Interface replacements in a nanobody designed against thiamine-phosphate synthase

Target, bacterial thiamine-phosphate synthase: MFDLKKLIEKEKFVLYVVTDDKFLPQSAGRKDISKIKEIVRRCKDGGVKILQYRAKKLDMFIQLKQAEEMKYECEKEGIFFFVNDRADLAYIIGENKIHIGQEDIPPEKLKEKFNDFIIGLSTHNIRQVKDAMKKKHLLNYISFGPIFKTKTKENPYPTTGIENLKRAIKLSDLPVVAIGGINYDNIDKVVKASARAVAVISYILENPKEIEKRSQKLIKKALENMS

Starting nanobody (numbered sequentially, not by an antibody scheme): QVQLVESGGGLVQAGGSLRLSCAASGFTISGEAMAWYRQAPGKEREWVAAILSRSGRTKYADSVKGRFTISRDNAKNTVYLQMNSLKPEDTAVYYCYVLYDGEYWGQGTQVTVSA

All structures and effects on binding reported here came from computation, not experiment.

(1) Arg54His replaced a binder CDR2 arginine that lay against target Gly94, Glu95 and Asn96 and formed a salt bridge with Asp116. The replacement was predicted to be strongly affinity-reducing, and the starting design remained the baseline. The mutant could not be placed reliably on the target, so its contacts offered no explanation.

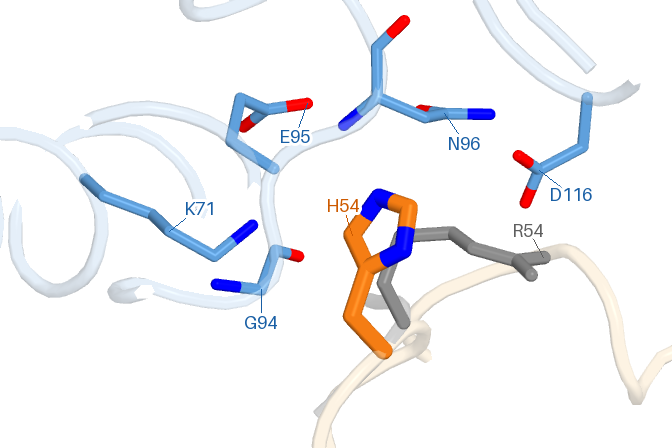
Arg54His overlaid on the baseline pose near target Lys71, Gly94 to Asn96 and Asp116, with the old side chain gray, the new one orange and target residues blue. Throughout, dashed lines are the polar contacts of just the one model drawn; a bond that most other predictions lack is treated as absent in the text.

(2) Arg54Ser exchanged the same arginine, the partner of target Asp116, for a small polar residue. In this binder it was a roughly neutral change for predicted binding and was not retained. Ser54 only grazed target Gly94, Asn96 and Asp116, but binder Ser55 gained packing and a backbone-to-backbone hydrogen bond with Gly94, which may have offset the lost salt bridge.

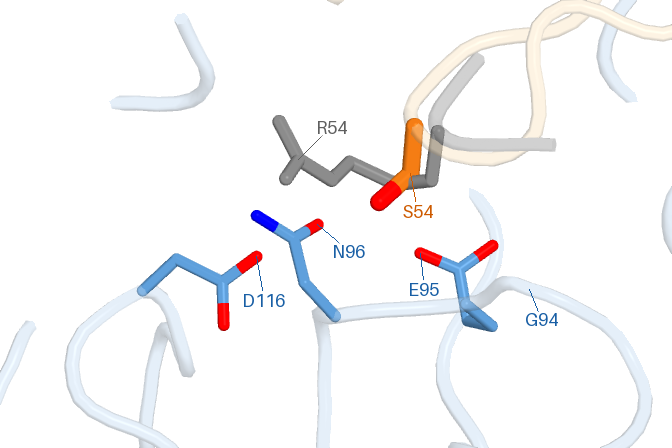
Arg54Ser beside target Gly94, Glu95, Asn96 and Asp116.

(3) Gly102Leu added a side chain in CDR3, where glycine had scarcely reached target Leu7, Lys10 and Phe80. Binding was expected to increase, and this mutant became the baseline. Leu102 rested against Lys6, Leu7 and Lys10 on a target helix, although binder Glu32 lost its hydrogen bond to the target Met1 backbone. The gain probably came from covering the target leucine and the nonpolar stems of the lysines.

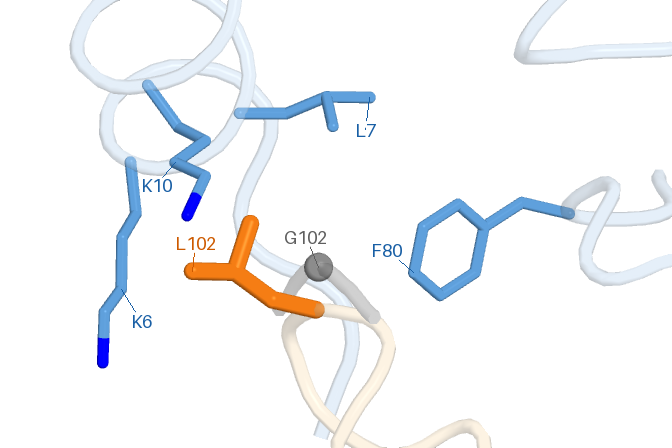
Gly102Leu with target Lys6, Leu7, Lys10 and Phe80.

(4) Glu103Asp shortened a CDR3 side chain that formed a salt bridge with target Lys44 and contacted Gly78. Modelled binding deteriorated sharply against the baseline, so glutamate was kept. No dependable bound arrangement emerged. Because the charge was unchanged, reach or geometry seemed to matter.

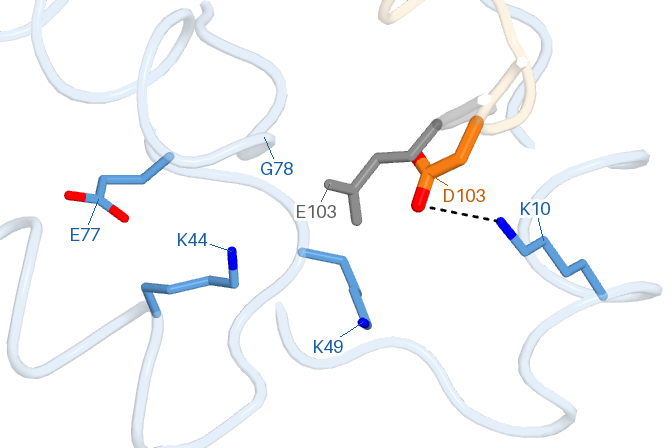
Glu103Asp with target Lys10, Lys44, Lys49, Glu77 and Gly78.

(5) Lys59Trp put a bulky aromatic residue in place of a CDR2 lysine that lay against Tyr72 on a target helix. Predicted binding was far down, and the baseline stood. The mutant's position on the target was uncertain; a rigid indole may not have fitted where the flexible lysine did.

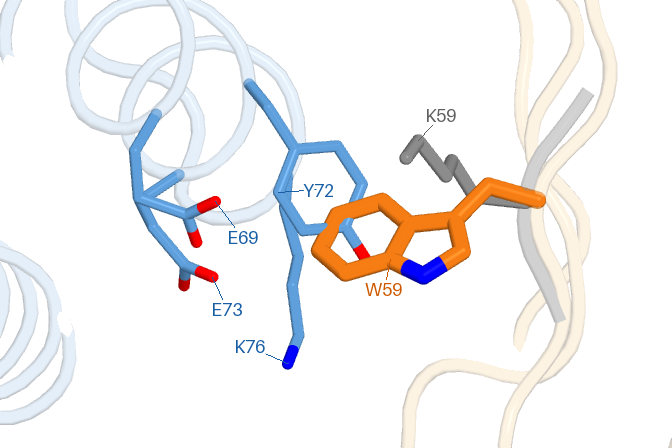
Lys59Trp overlaid on the baseline pose near target Glu69, Tyr72, Glu73 and Lys76.

(6) Ser53His and Leu99Tyr were made together. In CDR2, Ser53 had hydrogen-bonded to target Lys71 and Glu75, while in CDR3, Leu99 had contacted target Glu75, Gly78 and Phe80. The pair was computed to be strongly affinity-reducing and was dropped. No reliable complex was obtained. Either larger side chain could have crowded the interface, and this mutant did not separate their effects.

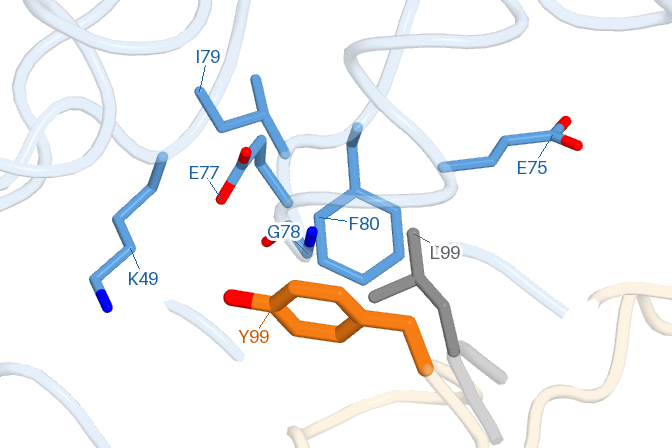
Leu99Tyr overlaid on the baseline pose near target Glu75, Gly78, Ile79 and Phe80.

(7) Arg54His was tested again, now alongside Leu102, with the arginine still contacting the target's Gly94 to Asn96 loop and pairing with Asp116. Introduced into this binder, it was a major setback for predicted binding and was discarded. Placement was again unreliable. Since serine had been tolerated, loss of the salt bridge alone was an unlikely cause.

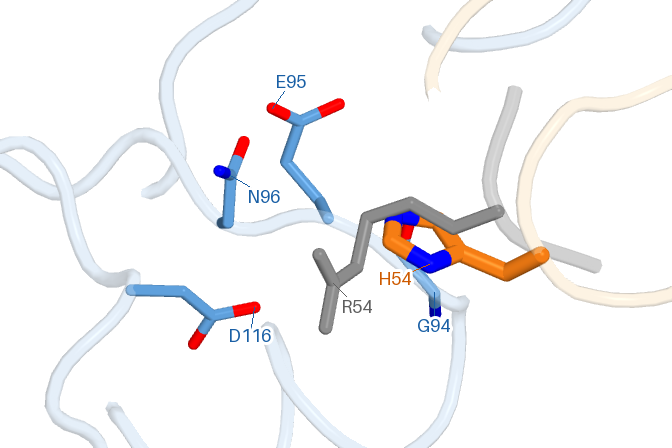
Arg54His overlaid on the baseline pose near target Gly94, Glu95, Asn96 and Asp116.

(8) Ser53Gly removed the side chain of the serine that hydrogen-bonded to target Lys71 and Glu75. Binding was expected to decrease relative to the baseline, and serine stayed. Gly53 made only marginal contact with Glu75. Elsewhere, binder Leu99 reached target Ile79, and binder Glu103 lost contact with target Gly78. The missing hydrogen bonds, perhaps with added loop flexibility, plausibly accounted for the decline.

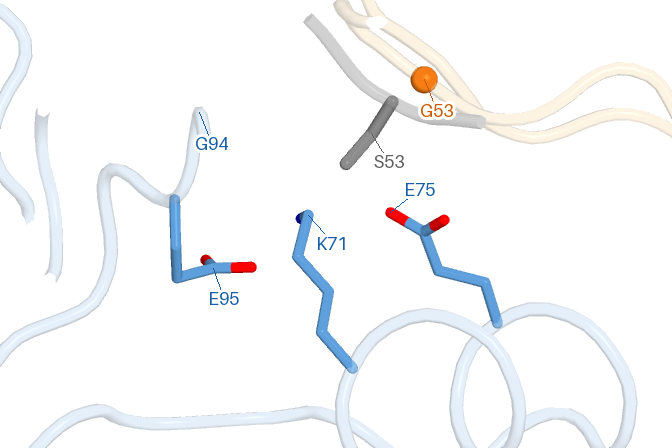
Ser53Gly with target Lys71, Glu75, Gly94 and Glu95.

(9) Leu52Val and Leu99His changed two binder leucines, the first lying against target Tyr72 and the second against target Glu75, Gly78 and Phe80. Computed binding weakened, and neither replacement was carried forward. Val52 still touched Tyr72, while His99 contacted target Gly78, Ile79 and Phe80 and hydrogen-bonded to the Gly78 backbone. Binder Tyr100 gained a backbone hydrogen bond with target Met1, and binder Glu103 lost its Gly78 contact. The new polar contacts may not have repaid the loss of hydrophobic surface, though neither replacement could be blamed individually.

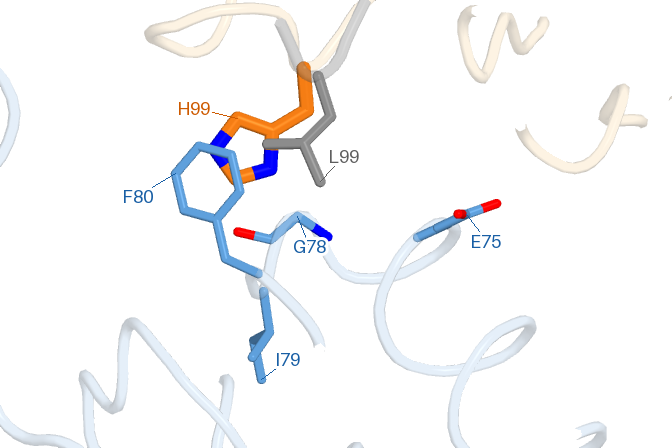
Leu99His with target Glu75, Gly78, Ile79 and Phe80.

(10) Arg54Tyr and Asp101Gln replaced two charged binder residues with neutral ones. Arg54 had lain along target Gly94 to Asn96 and paired with Asp116, and Asp101 in CDR3 had formed a salt bridge with target Lys6. Predicted binding was up, and the double mutant became the baseline. Tyr54 covered the same loop plus target Asp116 and Phe117, hydrogen-bonding to Asp116. Gln101 contacted target Asp3 and Lys6, hydrogen-bonding to the latter. Binder Glu32, Ser53 and Ser55 gained hydrogen bonds to target Met1, Lys71 and Gly94, respectively, while binder Leu102 lost contact with Lys6. Broader packing and hydrogen bonding apparently outweighed the salt bridges, but the credit could not be divided between the replacements.

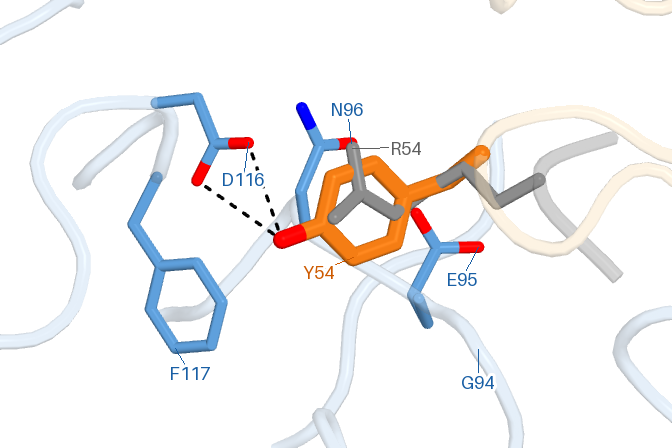
Arg54Tyr with target Gly94 to Asn96, Asp116 and Phe117.

(11) Leu52Gln placed a polar amide at the CDR2 position where leucine touched target Tyr72. It was predicted to be affinity-enhancing and joined the baseline. Gln52 lay against target Lys71 instead. Glutamine may have better suited this charged helix face, although no new hydrogen bond appeared to explain the gain.

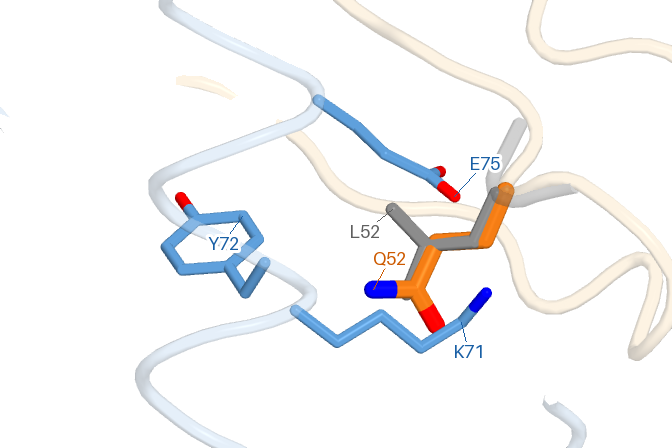
Leu52Gln with target Lys71, Tyr72 and Glu75.

(12) Tyr97Arg introduced a positive charge at the base of CDR3, where tyrosine only brushed target Glu75 and Gly78. It was a severe setback for modelled binding and was not kept. The mutant had no trustworthy placement on the target. Given its slight contacts, the tyrosine may have served mainly to support the binder's own loop.

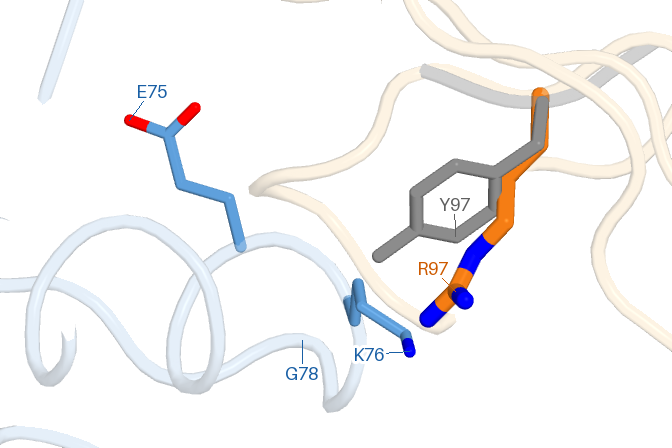
Tyr97Arg overlaid on the baseline pose near target Glu75, Lys76 and Gly78.

(13) Ser53His was made alone, replacing a serine whose side chain and backbone both hydrogen-bonded to target Lys71 and Glu75. Binding was expected to fall far below that of the baseline, which was retained. His53 bonded to the target Gly94 backbone instead, while binder Ser55 lost its hold on Gly94 and binder Tyr54 lost contact with target Glu95. New contacts from binder Leu99 to target Ile79 and binder Tyr100 to target Met1 did not compensate. The larger ring probably disturbed the seating of CDR2, which could also have explained mutant 6.

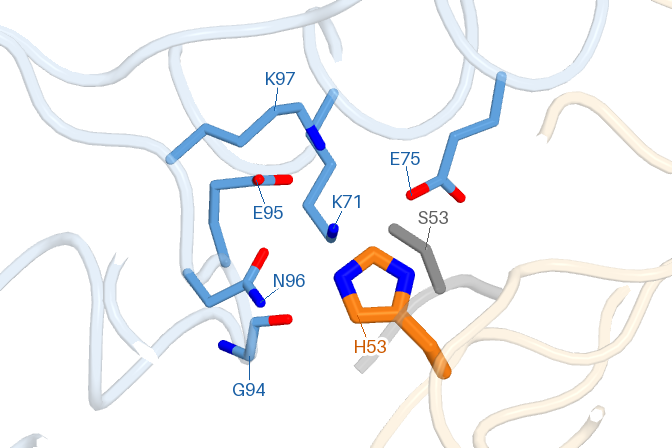
Ser53His with target Lys71, Glu75 and Gly94 to Lys97.

(14) Tyr100Arg replaced the CDR3 tyrosine that rested on target Met1. Predicted binding deteriorated greatly, and tyrosine was kept. No convincing complex was found, but a charged side chain was plausibly a poorer partner for methionine than an aromatic ring.

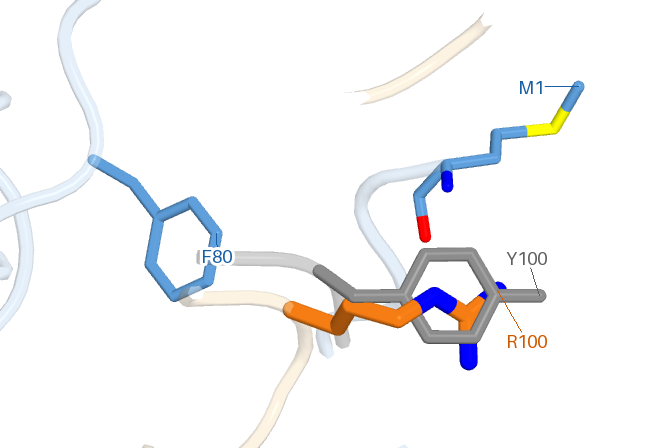
Tyr100Arg overlaid on the baseline pose near target Met1 and Phe80.

(15) Ser30Arg and Tyr97Arg were combined. Ser30 in CDR1 had no persistent target contact, and Tyr97 lightly touched target Glu75 and Gly78. Computed binding was steeply down, leaving the baseline unchanged. The bound arrangement was again uncertain. Tyr97Arg alone had been enough for a large loss, so the effect of Ser30Arg remained unknown.

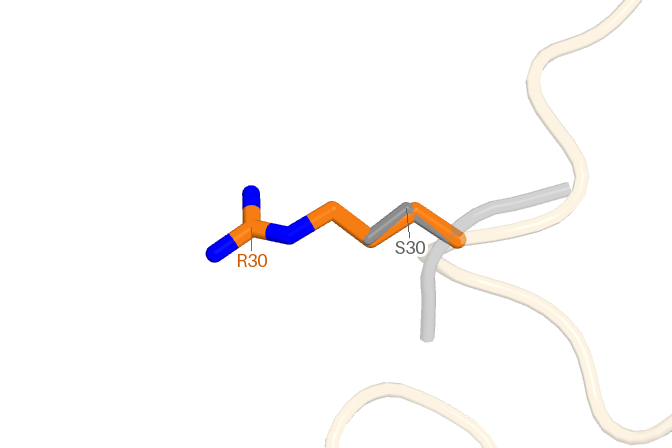
Ser30Arg overlaid on the baseline pose, with no target residue near enough to be drawn.

The best design was mutant 11, which carried Leu52Gln, Arg54Tyr, Asp101Gln and Gly102Leu. Its interface was modelled with confidence, and its predicted binding was far better than that of the starting nanobody.

Final sequence: QVQLVESGGGLVQAGGSLRLSCAASGFTISGEAMAWYRQAPGKEREWVAAIQSYSGRTKYADSVKGRFTISRDNAKNTVYLQMNSLKPEDTAVYYCYVLYQLEYWGQGTQVTVSA

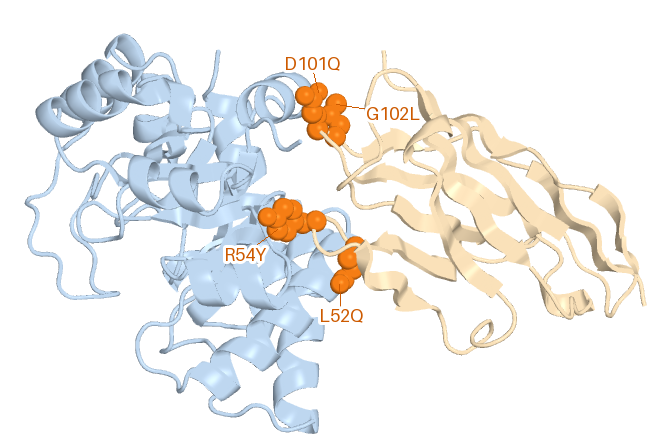
The final complex, with the target pale blue, the binder pale orange and side chains that differ from the start as orange spheres.

Overall, the predictions favored an interface carried by CDR2 and CDR3, supported by framework Tyr37 and Trp47 at target Lys76. In CDR2, they favored a small hydrogen-bonding serine at position 53 facing target Lys71 and Glu75, glutamine at 52, and lysine at 59 against target Tyr72. Tyrosine at 54, beside target Asp116, and glutamine at 101, beside target Lys6, were favored as a pair. In CDR3, the preferred design had leucine at 102 against target Leu7 and Lys10, leucine at 99 against target Gly78 and Phe80, tyrosines at 97 and 100, and the full length of glutamate at 103. The predictions disfavored histidine at binder position 53 or 54, glycine at 53, tryptophan at 59, arginine at 97 or 100, and aspartate at 103. Aromatic rings at 99 were disfavored only as parts of double mutants.